# Side-chain changes in a nanobody designed against a MafI family immunity protein

The target was a bacterial MafI family immunity protein.

Target sequence: MMNDYQKIENALGSLLAVLADSFTESEFNEVKEFIDAGEYGIALETLIDIIEDESKSISKEALLLAKKAGECMDMDSNTIEKRVSRYVKKTG

Starting nanobody, numbered sequentially along the chain: EVQLVESGGGVVQPGRSLRLSCAASGFTFIFYFMHWVRQAPGKGLEWIGNINPFGNIVYNPSLKSLVTISRDDSTNTLYLQMNSLRAEDTAIYYCARLPNIDGSILDRDDNSGYWGKGTLVTVSS

Structure prediction before any mutation:
């Protein structure tokens, strides 16, 4: 029953859920604003920009979900990996 | 501590409506998909549906005409509205925050998610 937009929203929602320990409510709401406006590509870019700009420590699951969200939007998974992989938590 | 507390269950007559609530605490509610699941006596878990942080709802197709899920992010509360209740709707109703966001894994014993203790709904004359 899910159309392409619902798949993208669910992928982005899944990603934000695993980032709950890293993101503030303000950062969540910034991304959500683009999702509510239907600007899903911008929402993912904003999310990744926040990771980069704030040097967030993220899980491997968050990296995999970022790649999945990009794939739902026909984005190149390698490009997302190159931007995000360095922020994956190295220690416990 | 993550806590999910369901309420609103009880004994109701067939054909009546009932609204269940789930009070969430110990986590930032707005980040998460929230799910309703039920278990009839002697049966397995039956997924009812979920609602994502953006208000998108996915229902079990078998139950879609009978239920409405909503959330109130200002009060950290998840709701299940049930209409035209039948004896077969007798069950323990759980709210859950599940690690698989689309609700595809339903296993309380594997500790794959956070579950309330449930609220019993008995539909009986």
């Amino acid at each position: 029953m899910m159309n392409d937009y619902q798949k993208i929203e669910n992928a982005l929602g899944s990603l934000l859920a695993v980032l709950a320990d890293s993101f503030t409510e303000s950062e969540f709401n910034e991304v959500k604003e683009f999702i509510d406006a239907g600007e899903y590509g911008i929402a993912l870019e904003t999310l990744i920009d926040i990771i980069e700009d704030e040097s967030k420590s993220i899980s491997k699951e968050a990296l995999l979900l970022a790649k999945k969200a990009g794939e739902c939007m026909d984005m190149d998974s390698n490009t997302i990996e190159k931007r995000v992989s360095r922020y994956v938590k190295k220690t416990g | 501590e993550v806590q999910l507390v369901e309420s609103g269950g009880g004994v109701v007559q067939p054909g009546r409506s009932l609204r269940l609530s789930c009070a969430a605490s110990g986590f930032t509610f707005i980040f998460y998909f929230m799910h309703w699941v039920r278990q009839a006596p002697g049966k397995g878990l039956e997924w009812i549906g979920n609602i994502n942080p953006f208000g998108n709802i996915v229902y079990n197709p078998s139950l879609k005409s009978l239920v409405t899920i909503s959330r109130d992010d200002s009060t950290n509360t998840l709701y299940l509205q049930m209409n035209s209740l039948r004896a077969e709707d007798t069950a323990i109703y759980y709210c859950a925050r599940l690690p698989n966001i689309d609700g595809s894994i339903l296993d309380r014993d594997d500790n794959s998610g956070y579950w309330g203790k449930g609220t019993l709904v008995t539909v009986s004359s």

Every structure and binding outcome described here was computed, and none was measured.

## 1. F33→L

In the starting nanobody, F33 of CDR1 lay against target N10, G13 and S14. With leucine in its place, predicted binding was weaker, and the starting sequence remained the working design.

L33 touched target A17 in a shifted pose. Binder Y32 gained a hydrogen bond to target D21, and binder P53 and N56 reached target A17 and N10, respectively. However, binder T28, I30 and F31 lost their respective contacts with target E25, F28 and A20, which may have outweighed the gains.

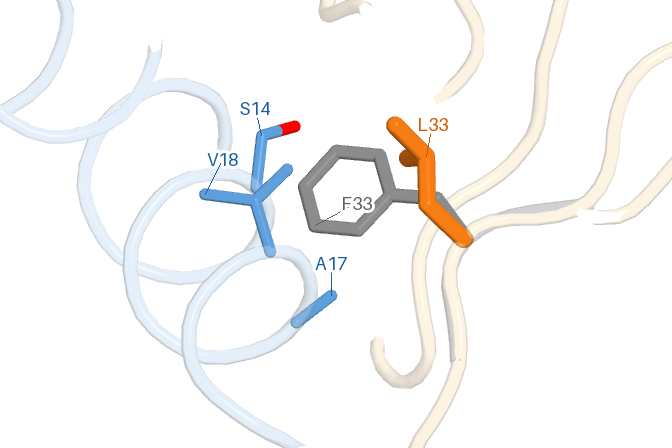
F33→L near target S14, A17 and V18, with the old binder laid onto the new pose (old side chain gray, new side chain orange, target residues blue). Dashes in these pictures mark polar contacts in a single prediction; the text counts only contacts that most of the models share.

## 2. F31→Y

Binder F31, in CDR1, sat against target A20, F23, E25 and F28. Changing it to tyrosine was computed to be strongly unfavorable, and no reliable pose was found. Tyrosine adds only a hydroxyl, so this largely nonpolar patch probably lacked the room or the hydrogen-bond partner for it.

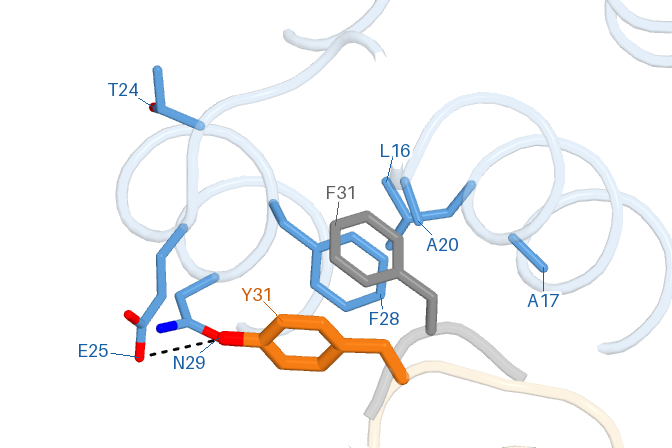
F31→Y among target residues including A20, E25 and F28.

## 3. F31→R

The same binder ring, which met target A20, F23, E25 and F28, was replaced with arginine. This design came out far behind in the prediction and could not be placed on the target with confidence. Although target E25 offered an opposite charge, both replacements at this position suggested that the patch preferred a wholly nonpolar side chain.

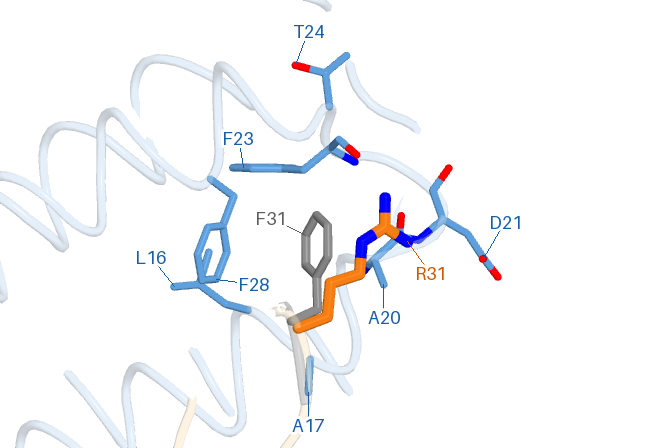
F31→R laid onto the earlier pose, with target residues including A20, D21, F23 and F28.

## 4. I30→R

Arginine replaced I30 of CDR1, which rested on target E25 and F28. The result was a much poorer predicted binder, with no well-defined binding mode. A long, charged side chain may have been a poor substitute for compact hydrocarbon beside the ring of target F28.

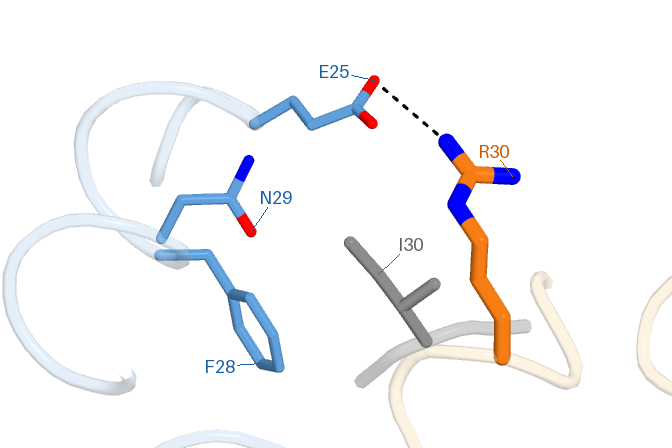
I30→R beside target E25, F28 and N29.

## 5. I105→D

I105, in CDR3, made no lasting contact with the target and was changed to aspartate. Predicted binding was stronger, and this became the working design.

D105 likewise had no stable partner on the target, although binder I101 gained a contact with target N10. Exchanging a hydrophobic side chain for a charged one may have altered the loop's preferred shape, but the contacts did not establish a cause.

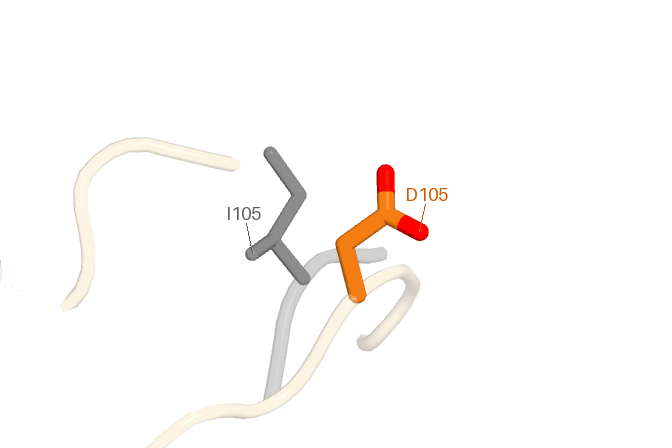
I105→D, with no target residue near enough to be drawn.

## 6. F54→H

Binder F54, in CDR2, was nestled among target E9, G13, L16, K32 and I35. Histidine at this position made predicted binding much weaker and left the pose uncertain. Target L16 and I35, with the aliphatic parts of E9 and K32, probably formed a hydrophobic seat ill suited to a smaller, more polar ring.

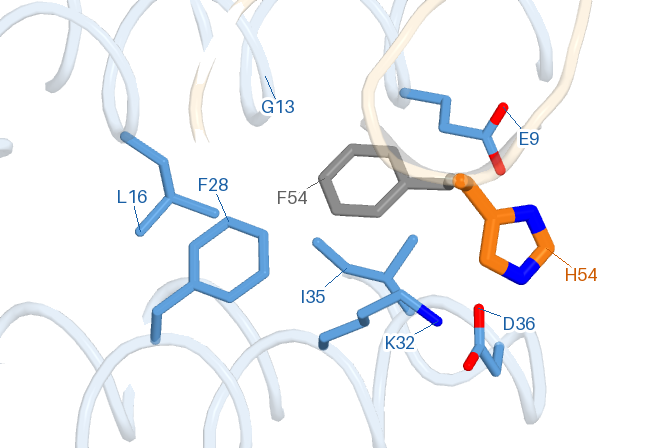
F54→H laid onto the earlier pose, with target residues including G13, L16, K32 and I35.

## 7. F33→Q

In the working design, binder F33 touched target N10 and G13. Its change to glutamine was computed to be highly unfavorable, and no dependable complex emerged. Glycine leaves a helix backbone exposed, and a flexible amide may have covered that surface poorly.

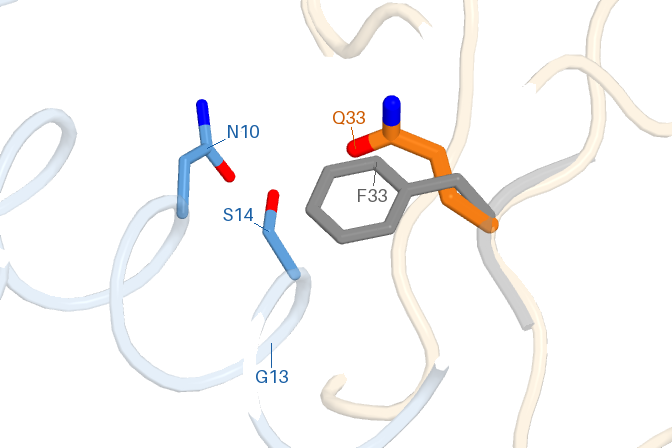
F33→Q laid onto the earlier pose, beside target N10, G13 and S14.

## 8. I57→T

I57 of CDR2, which only grazed target Q6, was changed to threonine. The design came out ahead in the prediction and became the working design, now carrying I105→D and I57→T.

T57 remained in marginal contact with target Q6, while binder P53 gained a contact with target G13. A small, polar residue at the rim may have let CDR2 settle more closely, so any benefit was probably indirect.

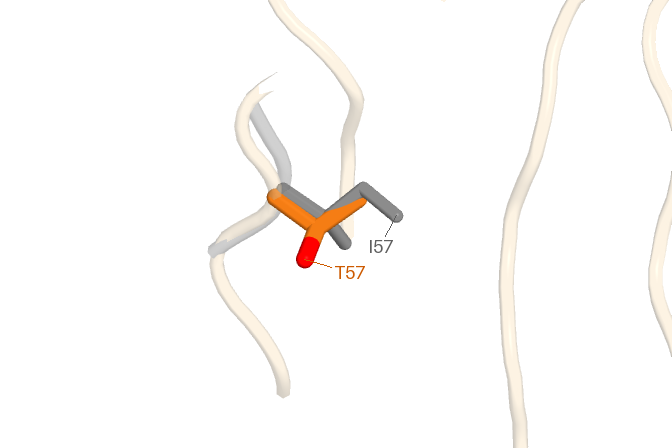
I57→T, with no target residue close enough to be shown.

## 9. F33→M

Methionine was substituted for binder F33, which still lay on target N10 and G13. Predicted binding was far weaker than for the working design.

M33 touched target S14 instead. Binder T28 exchanged its packing against target E25 for a hydrogen bond, binder F31 gained contacts with target E25 and N29, and binder I30 lost target E25 and F28. The flexibility of methionine may have carried a cost, but these mixed changes did not explain the size of the decline.

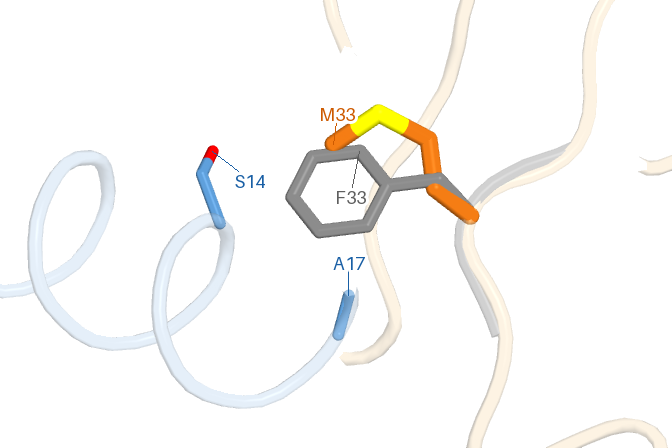
F33→M near target S14 and A17, with the old binder laid onto the new pose.

## 10. F54→V

Binder F54, by now in contact with target F28 as well as E9, G13, L16, K32 and I35, was changed to valine. This gave a far poorer predicted binder that lacked a convincing pose. Hydrophobicity alone appeared insufficient, since valine was probably too short to span the surface covered by the phenyl ring.

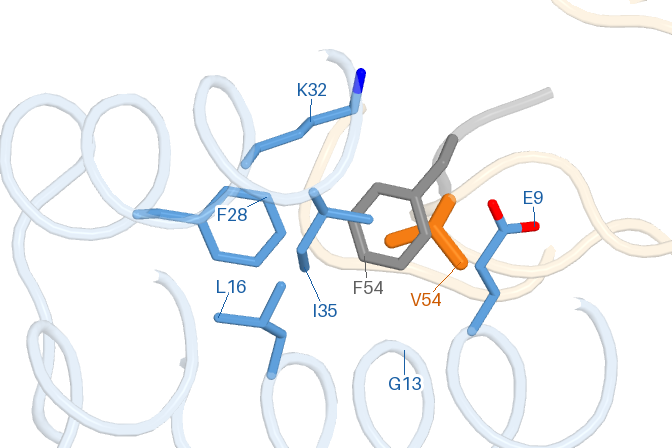
F54→V among target E9, G13, L16, F28, K32 and I35.

## 11. Y32→W

Y32 of CDR1 lay over target A17 and A20 and was replaced with tryptophan. The design came out behind in the prediction. W32 touched the same alanines, so the contacts offered no clear explanation. The larger ring may simply have fitted this part of the helix less well.

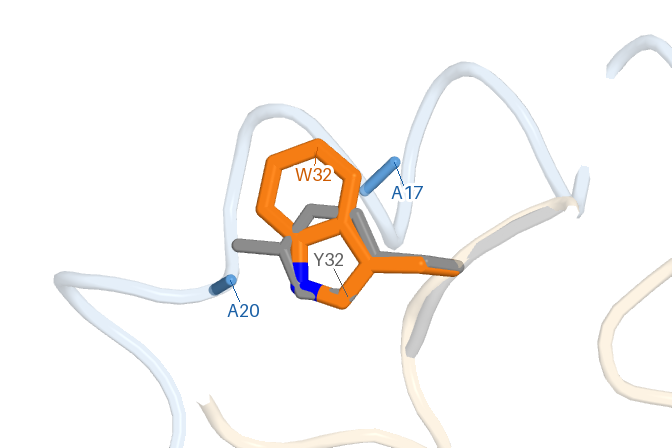
Y32→W beside target A17 and A20.

## 12. F54→H

Histidine was tried again at binder position 54, now with T57 present, replacing the ring that touched target E9, G13, L16, F28, K32 and I35. The change was again computed to be strongly unfavorable, and the pose was unresolved. The agreement with design 6 supported a preference for a large, nonpolar ring in either background.

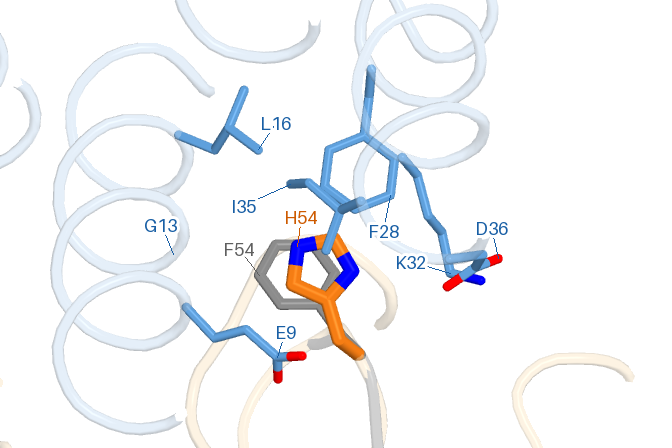
F54→H laid onto the earlier pose, with target residues including E9, L16, F28 and I35.

## 13. F54→P

Proline replaced binder F54 in the same seat between target E9, G13, L16, F28, K32 and I35. Predicted binding was much weaker, and the nanobody had no reliable placement. Besides removing the aromatic surface, a proline directly after binder P53 may have distorted the CDR2 backbone.

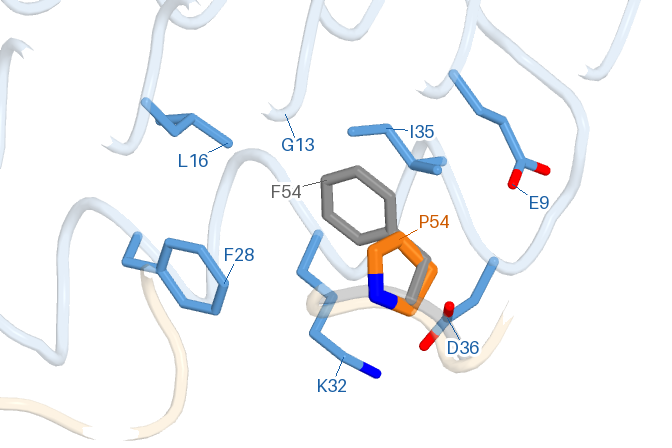
F54→P laid onto the earlier pose, with target residues including G13, L16, F28 and K32.

## 14. I101→A

I101 of CDR3, which touched target N10, was shortened to alanine. Predicted binding was essentially unchanged, and the working design kept isoleucine. A101 made no persistent contact with the target, suggesting that the lost contact had contributed little in this pose.

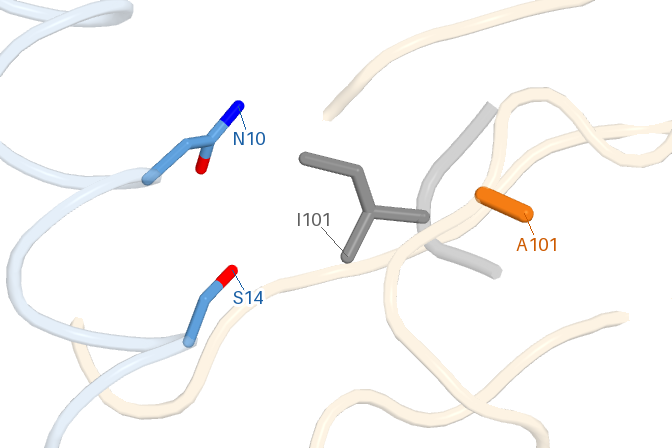
I101→A near target N10 and S14.

## 15. Y32→D

Aspartate replaced binder Y32, which covered target A17 and A20. The design fell far behind in the prediction, with no trustworthy pose. A short carboxylate would cover the alanines poorly and might be repelled by nearby target D21. Together with design 11, this suggested that both ring size and aromatic character mattered.

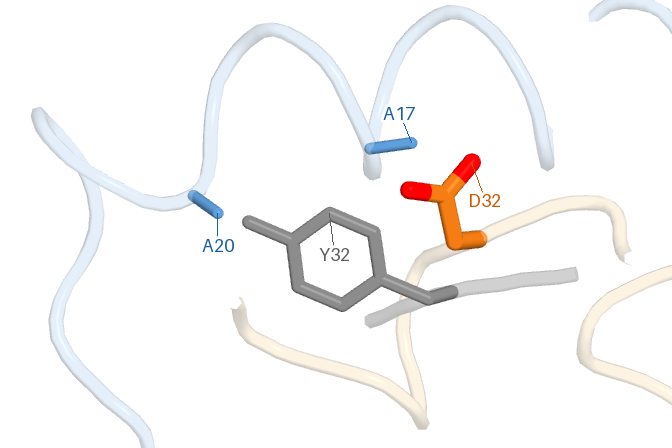
Y32→D beside target A17 and A20.

## 16. F33→L

Binder F33, touching target N10 and G13, was changed to leucine, this time alongside T57 and D105. Predicted binding was stronger, and the change was carried into the working design.

The pose shifted, leaving L33 only brushing target S14, A17 and V18. Binder Y32 gained a hydrogen bond to target D21, binder N52 gained one to the backbone of target N10, and binder F31 met target E25. Binder T28 lost target E25, and binder I30 lost target E25 and F28.

Leucine probably helped by allowing this rearrangement, as it made little contact itself. The same change had been computed to be unfavorable in design 1, where the Y32 bond also formed but the N52 backbone bond was not gained. Its effect thus depended on T57, D105 or both, and no design separated them.

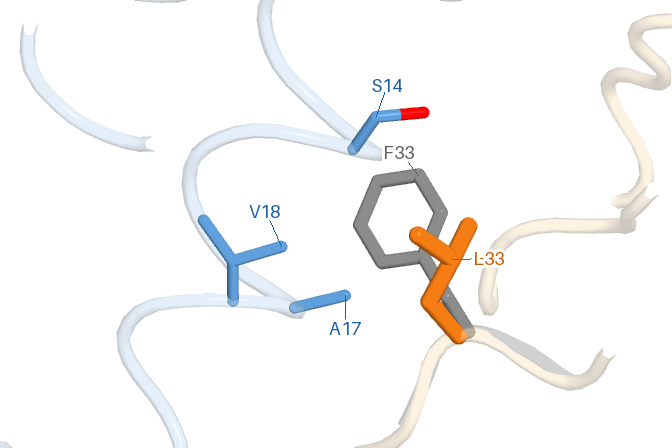
F33→L near target S14, A17 and V18, with the old binder laid onto the new pose.

## Final design and the preferences of the target

The best design combined F33→L, I57→T and I105→D. It was a far better predicted binder than the starting nanobody, and its interface was modelled with confidence.

Final sequence: EVQLVESGGGVVQPGRSLRLSCAASGFTFIFYLMHWVRQAPGKGLEWIGNINPFGNTVYNPSLKSLVTISRDDSTNTLYLQMNSLRAEDTAIYYCARLPNIDGSDLDRDDNSGYWGKGTLVTVSS

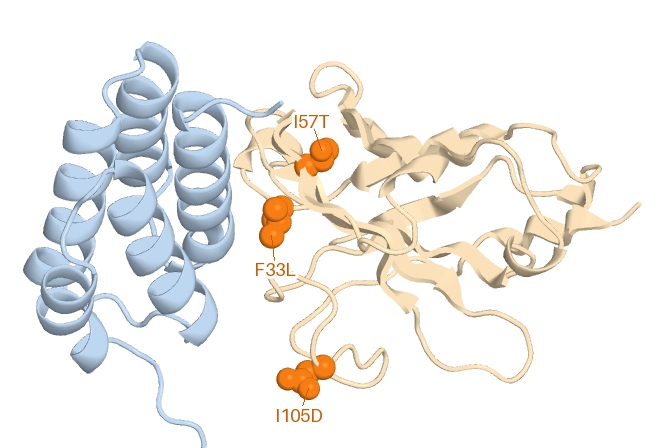
The final complex, with the target pale blue, the binder pale orange and the side chains from F33→L, I57→T and I105→D as orange spheres.

The predictions favored an interface built on aromatic side chains. These were binder F54 against target E9, G13, L16, K32 and I35, binder F31 against target E25 and F28, and binder Y32 covering target A20 while hydrogen bonding to target D21. CDR2 added polar support, with hydrogen bonds from N52 to target S14 and the backbone of target N10, and from the T57 backbone to target N10. Binder P53 rested on target A17, and binder N56 on target E9 and N10. Binder I101 reached target E61 and L65, although its value in this final pose was untested.

Away from the core, the predictions favored threonine at binder position 57 and aspartate at 105 over isoleucine, and with these in place, leucine at 33. They disfavored a hydroxyl or positive charge at 31, smaller or more polar residues at 54, tryptophan and especially aspartate at 32, and glutamine or methionine at 33. Arginine at 30 was also disfavored in the starting design, the only background in which it was tried.